Researcher: How does a nanobody grip a helical surface where greasy side chains lie among charged and polar ones? It has to cover the former without leaving the latter short of partners. Our target is the flagellar protein FliT from Oceanidesulfovibrio.

Target sequence: MPSADPETLLNHALDVADRELAFLMEGQVDEAAALAEDRAQLIEGAWKAGTLQELKPLREKLVQLQSMQGRLTEEARKLHAQVRDELARSRQESRRHAGYGNSLKTTPSFTRFLSKRG

Starting nanobody: QVQLVESGGGSVQAGGSLRLSCVASGDTSSILLLGWFRQAPGKEREGVAALFAKTGSTYYADSVKGRFTVSLDNAKNTVYLQMNSLKPEDTALYYCAALGEEPDPDSPDENWDYWGQGTQVTVSA

Predicted structure:
């Protein structure tokens, strides 16, 4: 990676954050975690490459990064909660199948794809 | 307007620890970054550590990574720099600084918006 100026590194970090967000929204935790590490290294690189004065002109990008970091944290929390809910529902469905025989009447929680953000 | 006041500097032997404090006062709700800088005699001022005030994400210079920790106590409007495993080359005047989310019309464009007066750290061999 060439030693880029701080603006280039921060622009790259914002691009990585967008891809990271997409992976989180798709439930792809491992891919998002790898991008989170890349984002952190890019921001740290911008800090090391910048002089005191060079970081001041980058104020708007730093504001965007802080905002995106908050969005990433929130989406990660939502994903964690969704996984916990699906595991609990799956255990409940397994108990029902064991107790009732194989009556699947359409427990839509396995297929409720459209309500994942509610 | 934000005011920053550092404390906690002093003299220690190599391998020792110090914790610097920086109390922020005034209109602190719009601070974007809080950071620590240092300037050794005969050298240019350099960034040591920084954090985003609202997310807590932290960043460090390579020379201090693993030894120094920056943190923020929002209830006290205080940023800390915990310095462990100190070396003689860490000897410097340490400054707290802040960058606001919005430009401060009274601050120079060349620098972060707000600076403390510095606290001296001396590490003897």

Modeller: Every structure and binding effect here is computed, and however plausible, none is measured. Numbering is sequential along each chain rather than by an antibody scheme, and mutations are always in the binder.

Researcher: Start with p.Phe52Leu/p.Glu102Pro. In CDR2, Phe52 rests on target Leu62, Gln66 and Gln69; in CDR3, the Glu102 backbone hydrogen-bonds to target Arg59. Predicted gain, loss, or wash?

Modeller: A large loss. No reliable pose emerges. Leucine offers less surface and proline restricts the backbone, so either could be responsible.

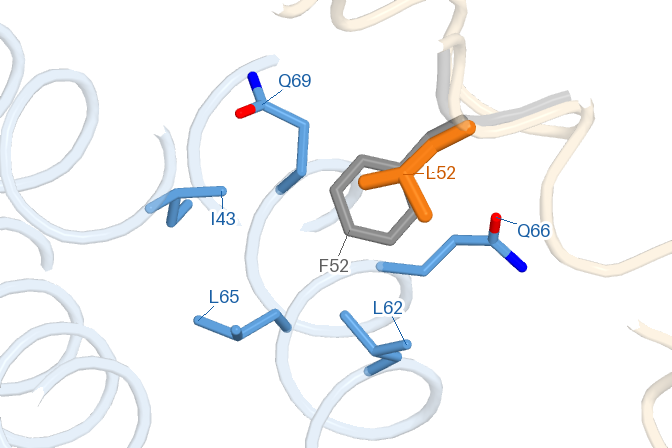
The p.Phe52Leu site near target Leu62, Gln66 and Gln69, with the old side chain gray, the new one orange and target residues blue. The close-ups each come from a single predicted structure, whose polar contacts are dashed; the text counts only contacts that most of the models share.

Researcher: Does p.Tyr59Phe/p.Gly100Phe push predicted affinity up or down? CDR2's Tyr59 lies against target Ile43, Glu44 and Trp47 and hydrogen-bonds to Gln69. The backbone of CDR3's Gly100 bonds to target Arg59.

Modeller: Neither, it seems, so the starting design remains the running best. Phe59 keeps the packing without the hydrogen bond, and Phe100 keeps the backbone bond. The tyrosine hydroxyl may be dispensable.

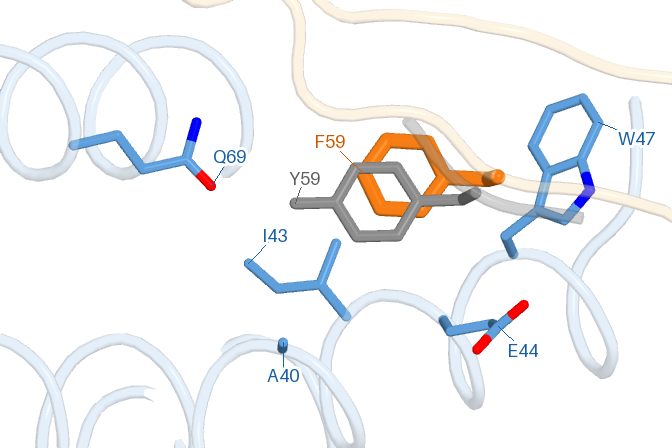
The p.Tyr59Phe site with target Ile43, Glu44, Trp47 and Gln69.

Researcher: In CDR3, the Pro108 backbone bonds to target Lys56, and Trp112 covers target Trp47 and Leu52. True or false: p.Pro108Ala/p.Trp112Tyr is predicted to bind less tightly than the running best.

Modeller: True. Ala108 has no stable contact, and Tyr112 only grazes target Leu52 and Lys56. A looser loop, a smaller ring or both could explain it.

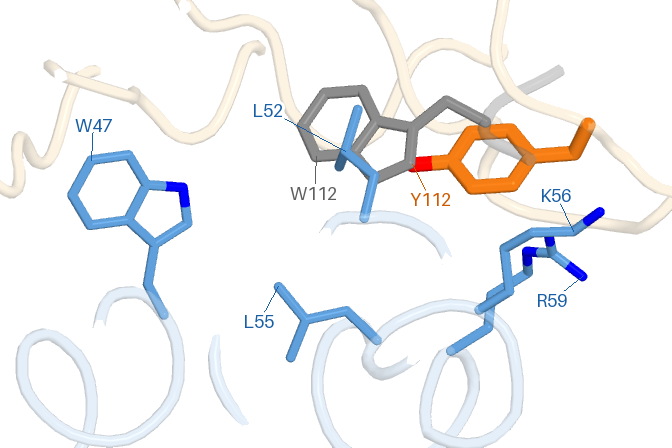
The p.Trp112Tyr site with target Trp47, Leu52 and Lys56.

Researcher: Evaluate p.Phe52Ser, which replaces the ring lying on target Leu62, Gln66 and Gln69. Better, worse, or equivalent?

Modeller: A worse binder, by prediction. Serine merely brushes target Trp47, the pose shifts, and binder Lys54 and Thr55 lose their hydrogen bonds. The ring probably holds CDR2 in place.

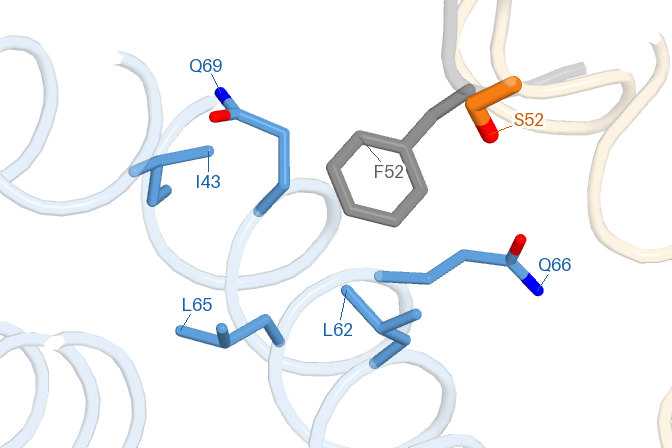
The p.Phe52Ser site with target Ile43, Leu62, Gln66 and Gln69.

Researcher: Quick check on p.Leu33Asn, where the CDR1 leucine hardly reaches target Leu62: gain, loss, or wash?

Modeller: A predicted loss. Asparagine skims target Trp47 and Leu62, while binder residues 52, 54 and 55 each lose a contact. Leu33 may support the neighbouring loop more than it grips FliT.

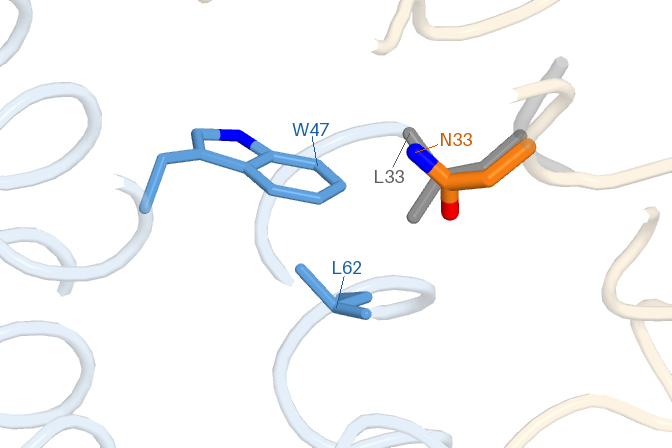
The p.Leu33Asn site with target Trp47 and Leu62.

Researcher: I'd welcome your opinion on p.Thr55Asn/p.Asp113Trp. Thr55 touches target Gln66 and hydrogen-bonds to Gln69; CDR3's Asp113 forms salt bridges with target Lys56 and Arg59. Affinity up or down?

Modeller: Sharply down in the prediction, with no trustworthy pose. Trading a paired charge for a bulky ring looks costly, but I cannot separate that from the asparagine's effect.

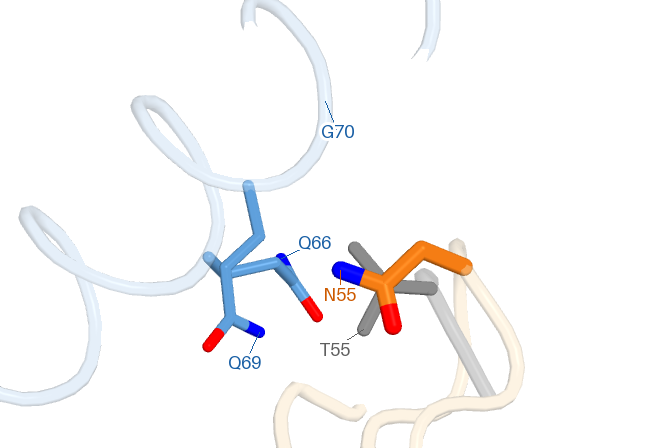
The p.Thr55Asn site with target Gln66, Gln69 and Gly70.

Researcher: CDR1's Leu32 nestles against target Leu62, Val63 and Gln66. True or false: p.Leu32Tyr weakens predicted binding.

Modeller: True, and by a lot. The complex has no dependable pose. Tyrosine may be too long and rigid for a space that suits leucine.

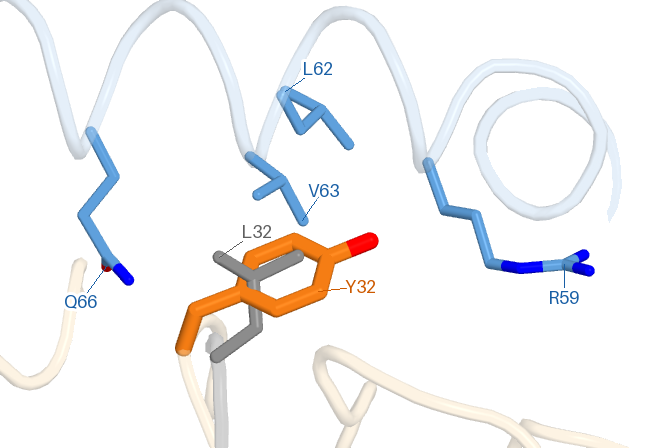
The p.Leu32Tyr site with target Leu62, Val63 and Gln66.

Researcher: Evaluate p.Tyr59Leu/p.Gly100Gln. Again, Tyr59 meets target Ile43, Glu44, Trp47 and Gln69, and the Gly100 backbone binds target Arg59. Better, worse, or equivalent?

Modeller: A better predicted binder, and the new running best. Leu59 keeps the first three contacts and Gln100 the backbone bond. Binder Phe52 now reaches target Ile43, and the binder's Tyr60 backbone bonds to target Glu44, although hydrogen bonds to target Gln69 disappear. Leucine may allow closer seating, but neither mutation can take sole credit.

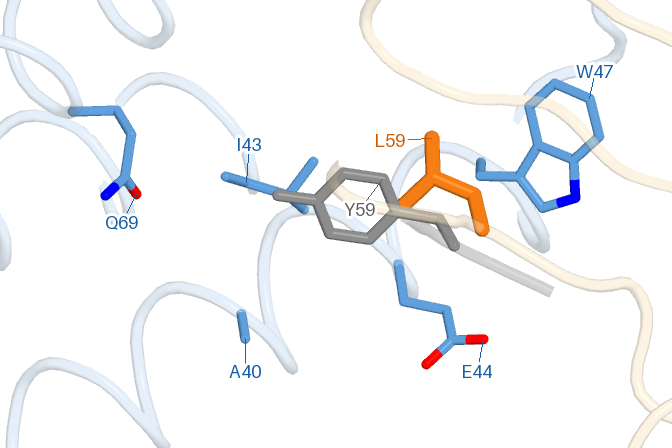
The p.Tyr59Leu site with target Ile43, Glu44, Trp47 and Gln69.

Researcher: Building on that, p.Lys54Tyr changes a CDR2 residue leaning on target Gln66. Gain, loss, or wash?

Modeller: A predicted loss. Tyrosine still meets that glutamine, but the bond from binder Tyr60 to target Glu44 goes. The local contacts offer no clear explanation.

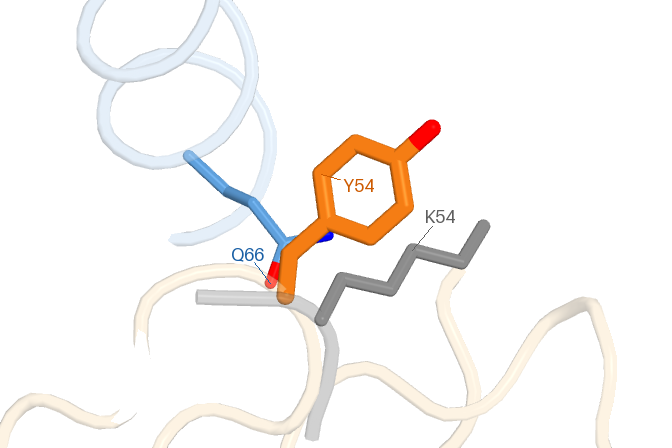
The p.Lys54Tyr site with target Gln66.

Researcher: Which way does p.Leu32Ala move affinity, given the leucine's contacts with target Leu62, Val63 and Gln66?

Modeller: Down, according to the prediction. Alanine retains only the glutamine contact, presumably leaving the two hydrophobic residues uncovered. Together with the tyrosine mutant, this suggests a preference for medium size.

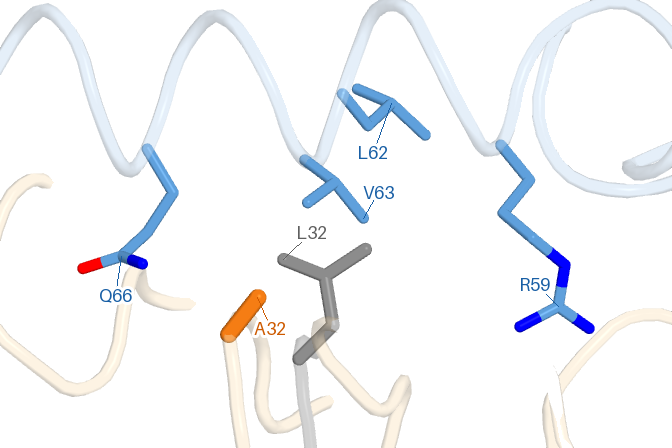
The p.Leu32Ala site with target Leu62, Val63 and Gln66.

Researcher: In the running best, CDR3's Asn111 only brushes target Gln53. True or false: p.Asn111Ser binds less tightly.

Modeller: False; it is predicted to bind more tightly and becomes the running best. Serine lightly touches target Leu52 and Lys56, and binder Lys65 no longer sits near the like charge of target Lys48. A small residue may help the loop settle, though such faint contacts explain little.

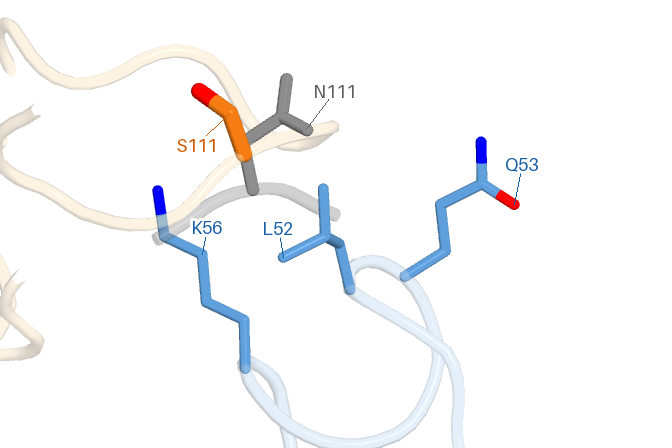
The p.Asn111Ser site with target Leu52, Gln53 and Lys56.

Researcher: Evaluate p.Leu99Arg, where the CDR3 leucine lies against target Arg59. Better, worse, or equivalent?

Modeller: Predicted to be far worse, with no credible pose. It probably swaps nonpolar packing for repulsion from target Arg59 and Lys56.

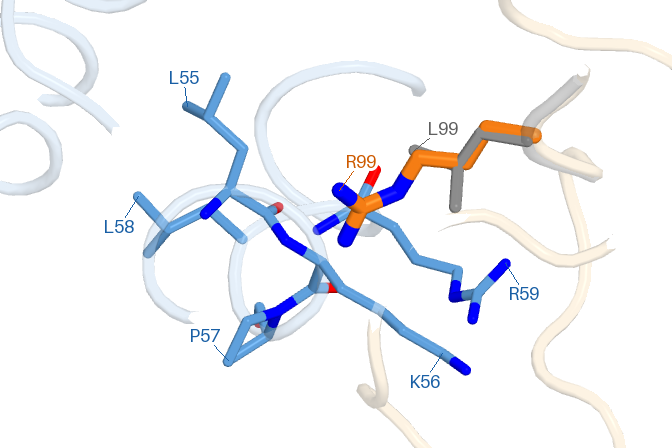
The p.Leu99Arg mutant overlaid on the earlier design's pose, with target Leu55, Lys56 and Arg59.

Researcher: Quick check on p.Thr58Ala/p.Ser111Arg. CDR2's Thr58 grazes target Glu44, and Ser111 grazes target Leu52 and Lys56. Gain, loss, or wash?

Modeller: A predicted loss. Ala58 makes no lasting contact, while Arg111 gains a backbone bond to target Lys56. Positive charge near that lysine might outweigh the bond, but the alanine could also contribute.

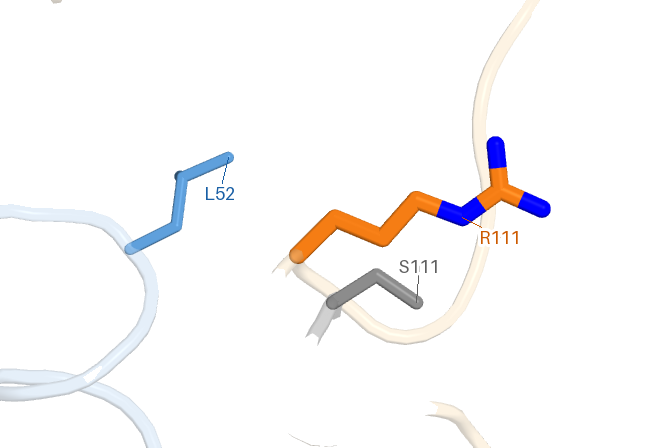
The p.Ser111Arg site with target Leu52.

Researcher: Leu59 spans target Ile43, Glu44 and Trp47. Does p.Leu59Val send affinity up or down?

Modeller: Predicted affinity goes down. Valine keeps the last two contacts but loses target Ile43, apparently for lack of reach.

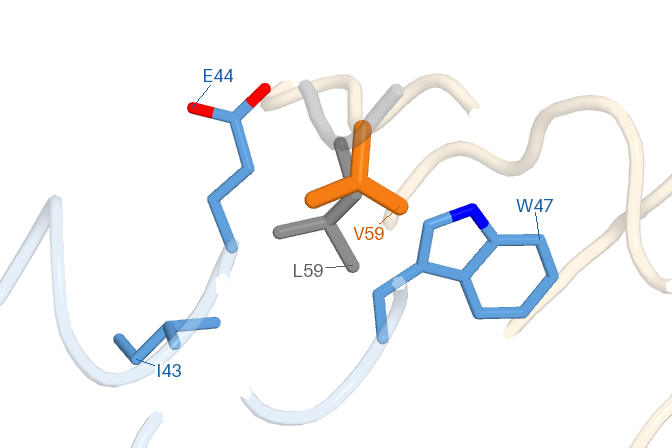
The p.Leu59Val site with target Ile43, Glu44 and Trp47.

Researcher: Thr55 sits against target Gln66 and Gln69. True or false: p.Thr55Leu binds less tightly than the running best.

Modeller: True, much less tightly in the model. Leucine touches both glutamines, yet binder Phe52 loses target Ile43 and Gln66, and binder Phe37 loses target Trp47. The added bulk may lever these rings away.

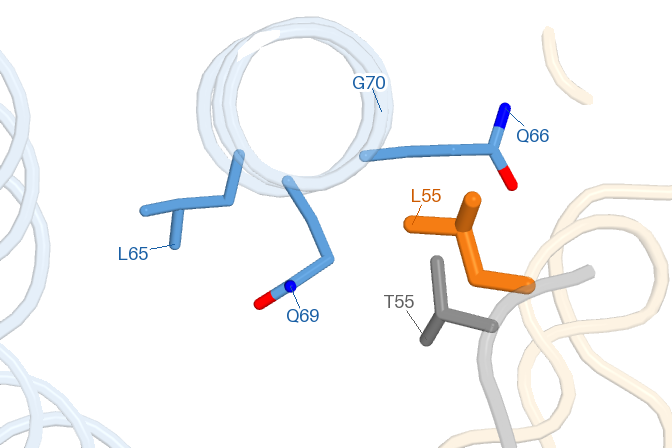
The p.Thr55Leu site with target Gln66, Gln69 and Gly70.

Researcher: Evaluate p.Phe52Thr/p.Pro108Val. Phe52 now contacts target Ile43, Leu62 and Gln66, and the Pro108 backbone bonds to target Lys56. Better, worse, or equivalent?

Modeller: A far worse predicted binder. Thr52 has no stable contact, and Val108 scarcely reaches the lysine. Losing the ring is a likely contributor, given the serine mutant, but proline's share is unresolved.

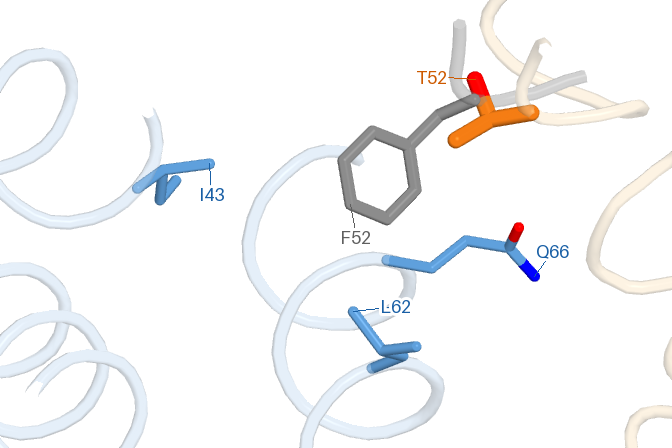
The p.Phe52Thr site with target Ile43, Leu62 and Gln66.

Researcher: And p.Leu59Asn, replacing the leucine on target Ile43, Glu44 and Trp47: gain, loss, or wash?

Modeller: A large predicted loss. Asparagine barely meets those three, and other CDR2 contacts fall away. It is close to leucine in size, so polarity is the likelier problem.

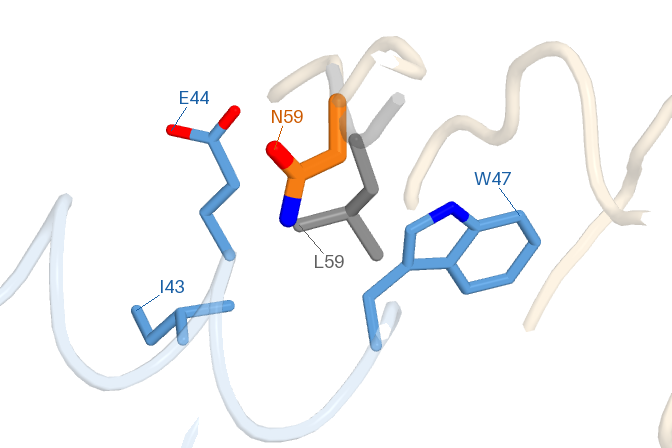
The p.Leu59Asn site with target Ile43, Glu44 and Trp47.

Researcher: Which design comes out best overall?

Modeller: The one carrying p.Tyr59Leu/p.Gly100Gln/p.Asn111Ser. It is predicted to bind far better than the start, with moderate confidence in its interface.

Final nanobody: QVQLVESGGGSVQAGGSLRLSCVASGDTSSILLLGWFRQAPGKEREGVAALFAKTGSTLYADSVKGRFTVSLDNAKNTVYLQMNSLKPEDTALYYCAALQEEPDPDSPDESWDYWGQGTQVTVSA

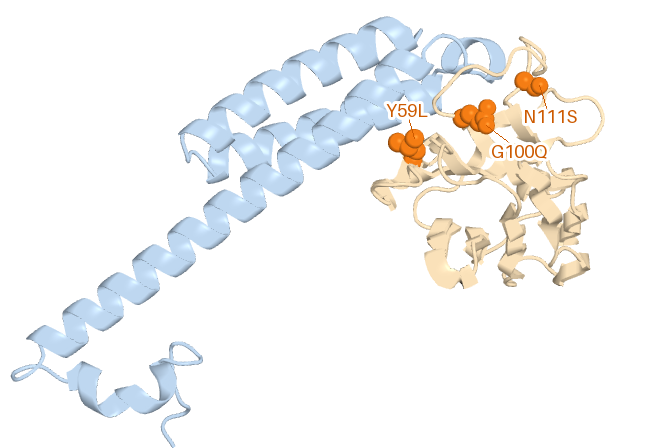
The final complex, with the target pale blue, the binder pale orange and side chains that differ from the start as orange spheres.

Researcher: So what does FliT want from a binder?

Modeller: The predictions favor closely fitted hydrophobic side chains: leucine at binder 32 against target Leu62 and Val63, phenylalanine at 52 against target Ile43 and Leu62, and leucine at 59 against target Ile43 and Trp47. Binder Phe37 and Trp112 cover target Trp47 and Leu52, though neither was changed alone.

Polar partners surround that core. Binder Asp62, Lys65 and Asp113 pair with target Lys48, Glu44 and Arg59 respectively, and the backbone at binder 100 and 108 bonds to target Arg59 and Lys56. The predictions also favor keeping binder Leu33, Lys54 and Leu99, with small polar residues at 55 and 111. They argue against resizing binder 32, shrinking 52, shortening Leu59 or making it polar, adding bulk at 55, and bringing positive charge up to target Lys56 and Arg59.